Nanobody design against a bacterial histidine phosphatase family protein

The starting design is a 124-residue nanobody that meets its target, a bacterial histidine phosphatase family protein, mainly through CDR3. All structures and binding effects here are computed predictions, not experimental findings.

Target sequence: MPAIEVRRHTMRTPGGNHLDQSGVTLARLVGANLGPFSMVVTSPVTRAYETALAMGFAVDRTDAHLGLIPDVVDHGVTWNAGFAEWARASHSEPAVARYCTVLHDWCAKVASALPGDETALLISHGGVVEAIAVGCMRNADPGEVHAWGGAVRYTEGVRLTFDTHTRQFTGCAVIRVEEAPPDR

Starting nanobody: DVQLVESGGGLVHPGGSLRLSCAASGRPLSTYDVGWFRQAPGKDREFVAAIIRGGDNTYYADSVQGRFTISRDNDKNSVYLQMNSLKPEDTAVYYCAAGRDGDDDLGEEDFKYWGRGTQVTVSS

Predicted structure:
């Protein structure tokens, strides 16, 4: 099955746009064991773009769907609320539901375009990773979502498997990175 | 969604003080992260200070740490930058900006709404 691997960017200089040295070091460590990827797409935000490079991957394009959470969505759920809260908000907040649907549709287009059983790397932001997982795994029950654990930290993410026959995402595996520091 | 207007700029001698104001309309500034940036002639725009929504967390560029103080007045829907011990290198257009960061400490790219700027000139 084709898959998408969606990861939060690594650390940047506080208040700045560029990765700091600890962020580069973490991304390099993580990236050394990744791939191959047939497609690499990032948020247009500098820290996400640089994360892919620091992981060791050329970037094929940027896409605004991987960018920062829209204001109307952020009013309905805080970026670091975690998977369970994003799932809850996607059922109770119309703006969050719509955002998750837009992300699902975009991710399905990306996965459908992959040749064979290949994987795309998508670099995004905390909150967006969770929204993608919740949007793509629409039929996950609350117990499954609870088992995904807390909000993703730097370089952490999800791997989503896609069935080209049914055109549905069929699995979500949360990717944890022991070396990831807590949020600042 | 939110409109920002800076004020309080002007001409001041080295060692002097100014207080910049950023007044917002449209939405409460308390729900946004708010930052000050500045741009000197011929230079890139640079971060000065920020105050994070939901609390009193503040951040300062090294060049202004200890001299500048950012604060918020939710009743007036305003953010302020108190600038003390001003130096000629502080001469710039100062911009107020607002955003809702998606995942960590703010940089210029996180701010969606920008004011038009106010000129600060520090000269003898």
């Amino acid at each position: 099955m084709p898959a998408i691997e969606v990861r939060r960017h690594t650390m940047r200089t506080p208040g700045g746009n560029h990765l700091d040295q600890s962020g580069v070091t973490l991304a390099r460590l993580v990236g050394a064991n990744l791939g191959p990827f047939s497609m690499v797409v990032t948020s247009p935000v500098t820290r996400a773009y640089e994360t892919a490079l620091a992981m060791g991957f050329a970037v094929d394009r940027t896409d605004a769907h991987l960018g920062l959470i829209p204001d109307v969505v952020d009013h309905g759920v805080t970026w670091n609320a975690g998977f369970a809260e994003w799932a809850r908000a996607s059922h109770s907040e119309p703006a969050v539901a719509r955002y998750c649907t837009v992300l699902h549709d975009w991710c399905a287009k990306v996965a459908s375009a992959l040749p064979g059983d290949e994987t795309a790397l998508l670099i995004s932001h905390g909150g967006v990773v969770e929204a993608i997982a919740v949007g793509c795994m629409r039929n996950a029950d609350p117990g499954e979502v609870h088992a995904w654990g807390g909000a993703v930290r730097y370089t952490e993410g999800v791997r989503l498997t896609f069935d080209t026959h049914t055109r549905q995402f069929t699995g979500c595996a949360v990717i944890r990175v022991e070396e990831a520091p807590p949020d600042r | 969604d939110v409109q920002l207007v800076e004020s309080g700029g002007g001409l001041v001698h080295p060692g002097g003080s100014l207080r910049l104001s950023c007044a917002a309309s449209g939405r409460p500034l308390s729900t946004y992260d708010v930052g000050w940036f500045r741009q000197a002639p011929g230079k890139d725009r640079e971060f000065v200070a920020a105050i994070i929504r939901g609390g009193d967390n503040t951040y300062y560029a090294d060049s202004v740490q200890g001299r500048f103080t950012i604060s918020r007045d939710n009743d007036k829907n305003s953010v302020y930058l108190q600038m003390n011990s001003l130096k000629p290198e502080d001469t710039a257009v100062y911009y107020c900006a607002a955003g809702r960061d998606g995942d960590d400490d703010l940089g210029e790219e996180d701010f969606k709404y920008w004011g038009r700027g106010t000129q600060v000139t520090v000269s003898s």

Numbering runs sequentially along each chain, without an antibody scheme. In CDR3, Asp103 forms salt bridges with the target's Arg8 and Arg47 and hydrogen bonds with its His9, His125 and Gly126 backbone. The nanobody's Asp104 and Asp110 both pair with target Arg12 and Arg47, while its Glu109 hydrogen bonds to Thr46. Nanobody Arg53, Arg100 and Lys112 face an acidic target patch formed by Asp71 and Asp74. This design is the current lead until a variant outscores it.

The CDR3 mutation D103F scores far below the starting design. The model cannot place this variant reliably. Phenylalanine is bulky and uncharged, so it probably cannot replace a small carboxylate held among the target's arginines and histidines.

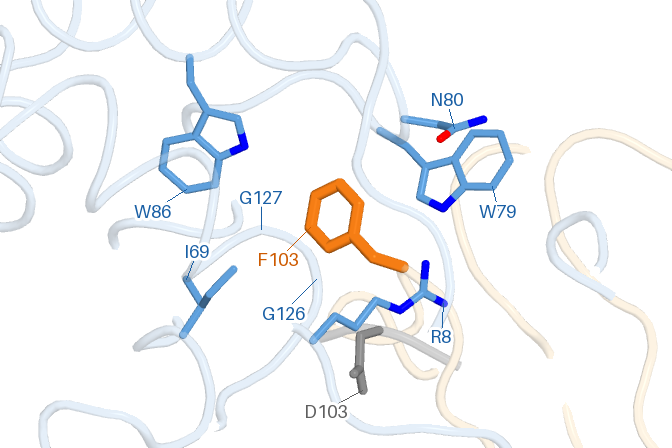
D103F near target Arg8, Trp79 and Gly126, with the old side chain gray, the new one orange and target residues blue. Each close-up shows one of several predicted models, with close polar atoms joined by dashes; a bond that most other predictions lack is treated as absent in the text.

R100T, also in CDR3, scores about level with the starting design and is not kept. Threonine still touches target Asp74 but gives up arginine's salt bridge to it and hydrogen bond to His75. The nanobody's Arg27 picks up a hydrogen bond to His75, which may compensate.

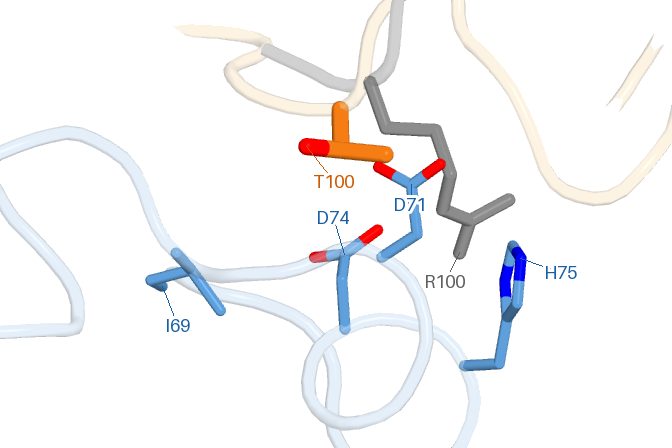
R100T with target Asp71, Asp74 and His75.

With R53H/D104W, the nanobody is expected to be a much weaker binder. No dependable complex emerges. The mutations remove the CDR2 salt bridge to target Asp74 and the CDR3 salt bridges to Arg12 and Arg47, and tryptophan adds considerable bulk. Either change could be responsible.

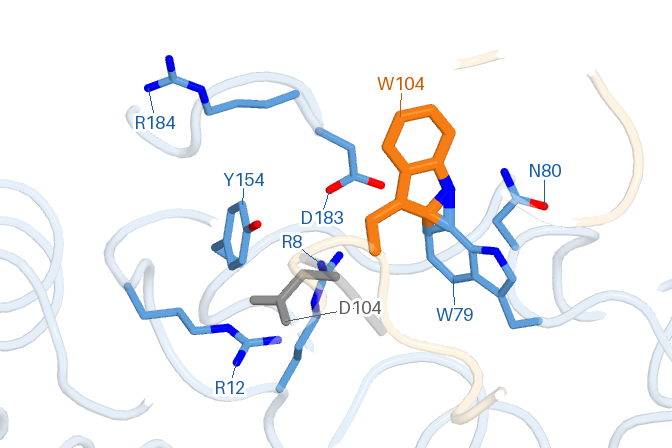
D104W with target Arg12, Trp79 and Tyr154.

D101M scores above the starting design and becomes the current lead. The CDR3 aspartate only grazed target Arg12, Arg47 and Trp79, whereas the methionine's backbone hydrogen bonds to Trp79. Nanobody Asp105 gains a hydrogen bond to the target's Gly15 backbone, although Asp104 loses its salt bridge to Arg47. Removing a poorly paired charge from this acidic loop may help it settle.

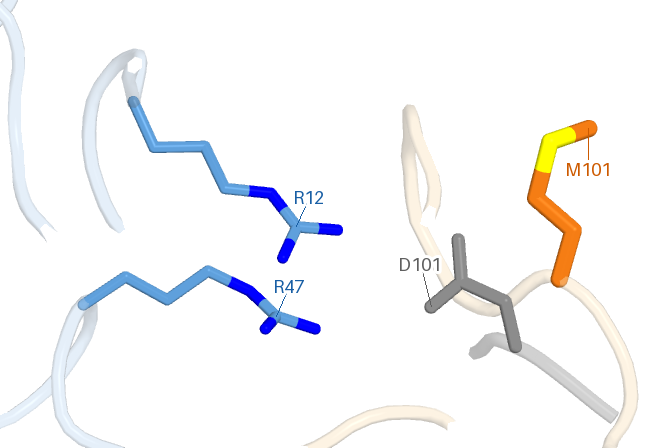
D101M with target Arg12 and Arg47.

Adding G102F gives a variant that is expected to be a weaker binder than the current lead. Glycine made only slight contact with target Trp79, and phenylalanine lies against Ile69, Asp74 and Trp79. These added contacts do not explain the drop. Perhaps the loop, as it stands, cannot take the ring without strain.

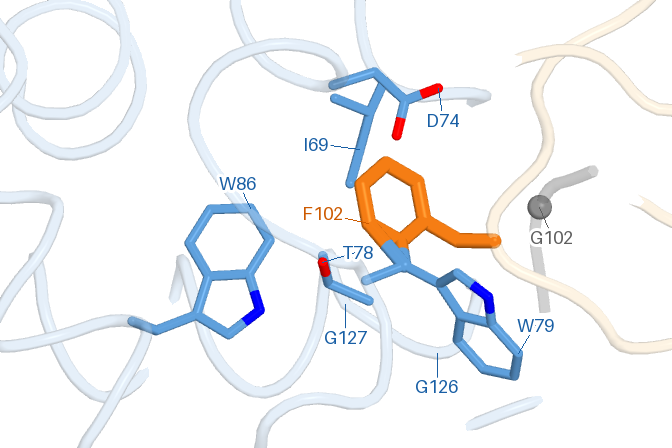
G102F with target Ile69, Asp74 and Trp79.

M101S/G102F scores below the current lead. Serine retains the backbone hydrogen bond to target Trp79, and the ring reaches further, touching Val77, Thr78, Trp86 and Gly127 as well. However, nanobody Asp103 loses close contact with target His9, and Asp104 loses its bonds to Arg12 and Tyr154, while Asp105 takes up a salt bridge to Arg12. The ring may be seated at its neighbors' expense.

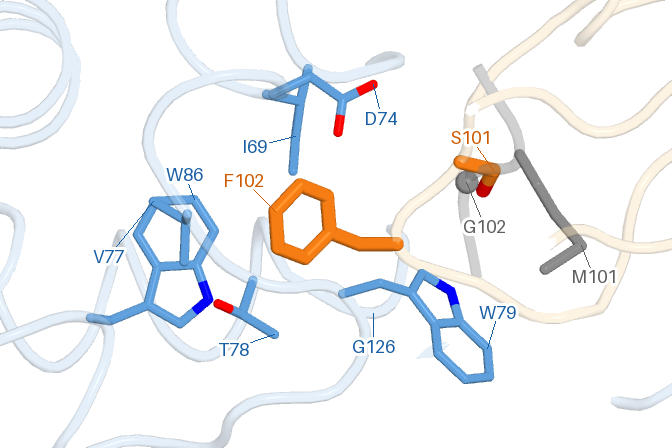
M101S/G102F with target Ile69, Val77, Trp79 and Trp86.

T31S/G54N, spanning CDR1 and CDR2, is expected to be a weaker binder than the current lead. Position 31 skims target His75 before and after, and position 54 has no lasting contact in either form. Nanobody Asp105 loses its hydrogen bond to target Gly15, but the mutated residues' own contacts offer no explanation.

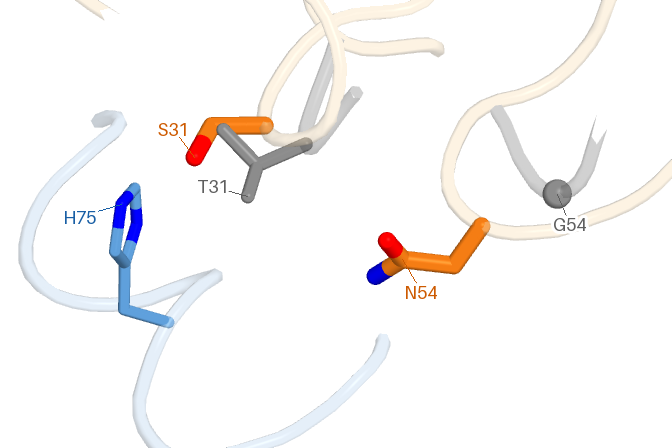
T31S/G54N with target His75.

On its own, M101S scores about the same as the current lead, so methionine stays. The backbone hydrogen bond to target Trp79 fades to a light touch. Nanobody Asp104 loses its salt bridge to Arg12 and approaches the like-charged target Asp183, while framework Phe47 gains contact with target Gly15. Since serine does about as well, the earlier gain may owe more to removing aspartate than to adding methionine.

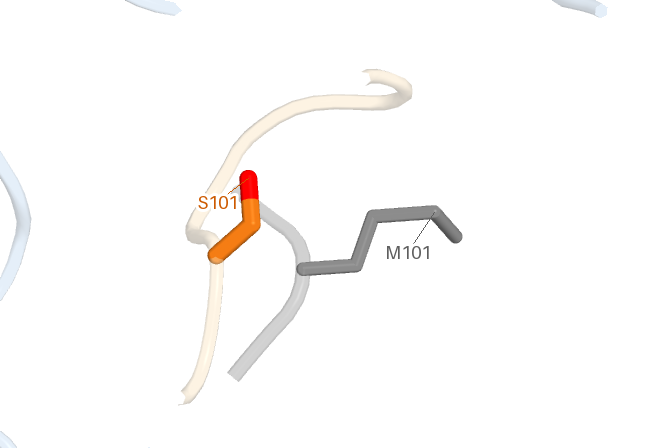
M101S, with no target residue close enough to be drawn.

The combination T31S/G102F scores below the current lead. Serine loses the faint contact with target His75, and phenylalanine now rests against Leu68 and Ile69. G102F alone was already unfavorable in this lead, so the part played by T31S is uncertain.

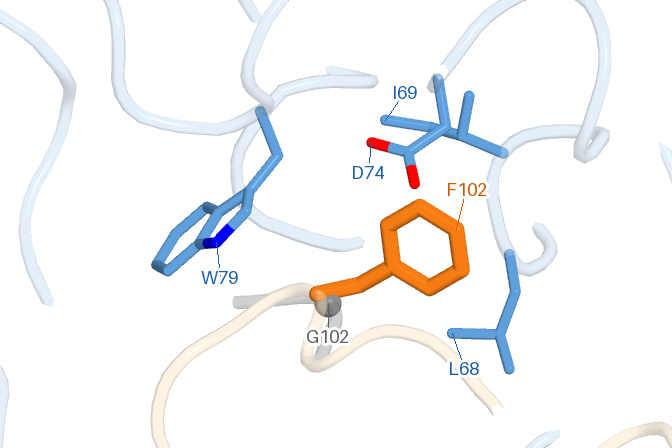
G102F with target Leu68, Ile69, Asp74 and Trp79.

For D110W/K112Y, the prediction is a much weaker binder. Its position on the target is left unresolved. Aromatic rings replace the CDR3 aspartate that paired with target Arg12 and Arg47 and the lysine that paired with Asp71. Lost charge pairing is a plausible cause, though the two mutations cannot be separated here.

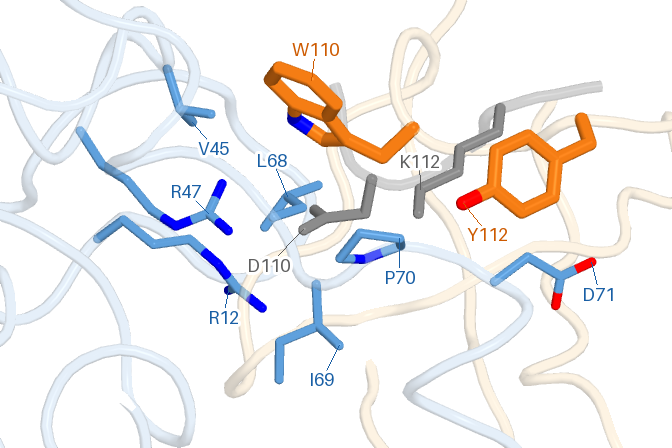
D110W/K112Y with target Arg12, Arg47 and Asp71.

Y32R in CDR1 scores far below the current lead. Tyrosine only brushed target Asp71, and although arginine might seem suited to that acidic neighbor, no trustworthy binding arrangement results. The contacts do not account for this; the tyrosine may support the nanobody's own loops.

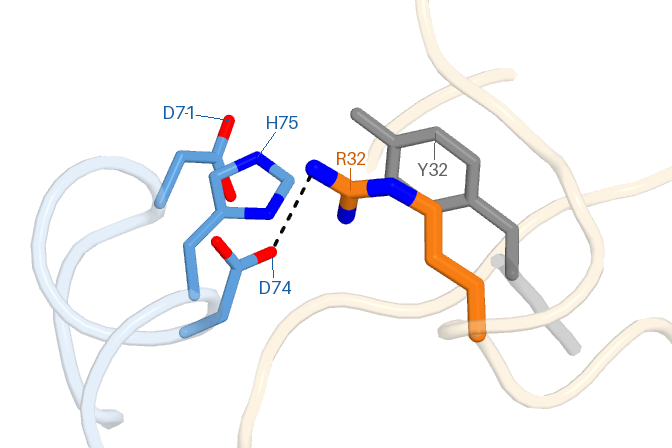
Y32R with target Asp71, Asp74 and His75.

G102F/F111A is expected to be a much stronger binder and takes over as the current lead. Phe102 lies against target Ile69, Asp74 and Trp79, just as it did alone, and position 111 has no sustained target contact as either residue. Nanobody Phe47, Tyr59 and Lys112 gain contacts with target Gly15, Arg184 and Asp71, respectively, while Glu109 loses a backbone hydrogen bond to Asn17.

Because G102F alone scored lower, F111A makes the difference in this setting, perhaps by freeing CDR3 to accommodate the new ring. F111A has not been tried alone, so whether it needs Phe102 is unknown.

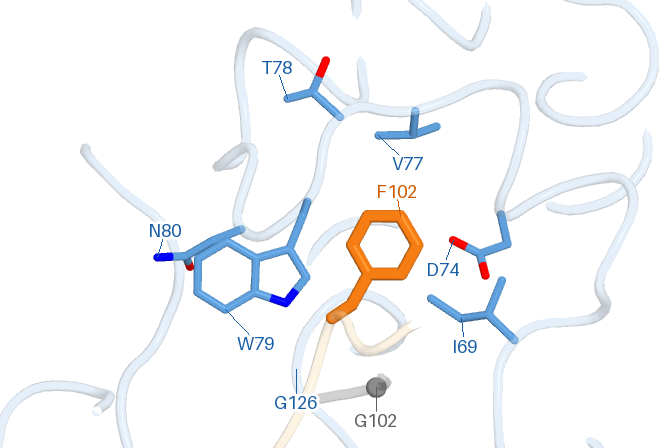
G102F with target Ile69, Asp74, Val77 and Trp79.

D103E/E109M scores far below this new lead. The model finds no convincing placement for it. Glutamate keeps the charge at 103 but may be too long for the network around target Arg8, His9 and His125. Methionine cannot reproduce the side-chain hydrogen bonding of Glu109 to target Thr46. Either or both may matter.

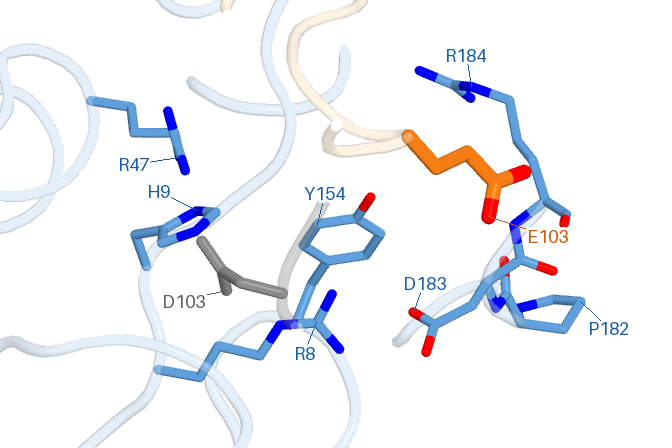
D103E, laid onto the earlier design's pose, with target Arg8, His9 and Arg47.

The Y59L/D110L variant is expected to be a much weaker binder than the current lead. It yields no reliable complex. Leucines replace the CDR2 tyrosine resting on target Arg184 and the aspartate paired with Arg12 and Arg47. Both variants lacking Asp110 fare very poorly, which suggests that its charge matters, but each carries another mutation.

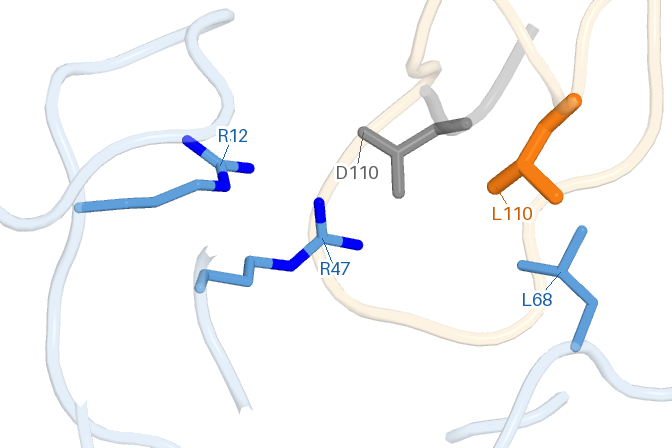
D110L with target Arg12, Arg47 and Leu68.

K112S/Y113N, at the end of CDR3, scores above the current lead and is carried forward. Lysine had a salt bridge to target Asp71 and a hydrogen bond to the Ile69 backbone, and tyrosine hydrogen bonded to Asp71. Neither replacement keeps a regular target contact, and nanobody Asp104 loses some packing against Arg12. The contacts do not explain the gain, though smaller residues may ease the base of the loop.

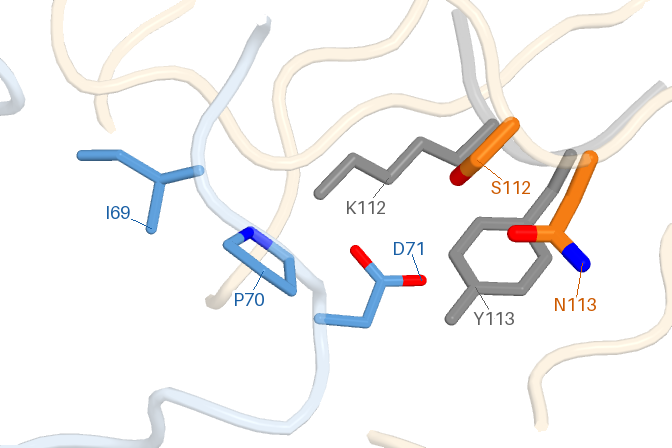
K112S/Y113N with target Ile69, Pro70 and Asp71.

The best design overall is D101M/G102F/F111A/K112S/Y113N. It scores far above the start, and its interface is predicted with confidence.

Final nanobody: DVQLVESGGGLVHPGGSLRLSCAASGRPLSTYDVGWFRQAPGKDREFVAAIIRGGDNTYYADSVQGRFTISRDNDKNSVYLQMNSLKPEDTAVYYCAAGRMFDDDLGEEDASNWGRGTQVTVSS

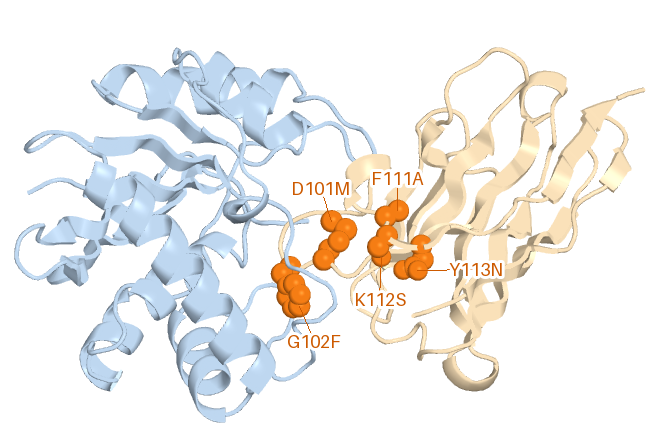
The final complex, with the target pale blue, the nanobody pale orange and side chains that differ from the start as orange spheres.

The predictions favor an acidic CDR3 facing the target's arginines and histidines. Asp103 has the clearest support, with its short carboxylate engaging target Arg8, His9, Arg47, His125 and Gly126. Around it, nanobody Asp104, Asp105 and Asp110 share target Arg12, with further salt bridges to Arg47 or Arg184, and Glu109 hydrogen bonds to Thr46. The case for these neighbors rests on contacts and paired mutations, and Asp105 is untested.

Beside this polar core, the predictions favor Phe102 against target Ile69 and Val77, but only together with the small Ala111. They prefer an uncharged methionine or serine at 101, and small polar residues at 112 and 113 as a pair. The nanobody's original salt bridges from Arg100 and Lys112 appear dispensable. The changes to avoid are bulky or nonpolar replacements in the acidic core, arginine in place of Tyr32, and phenylalanine at 102 while Phe111 remains.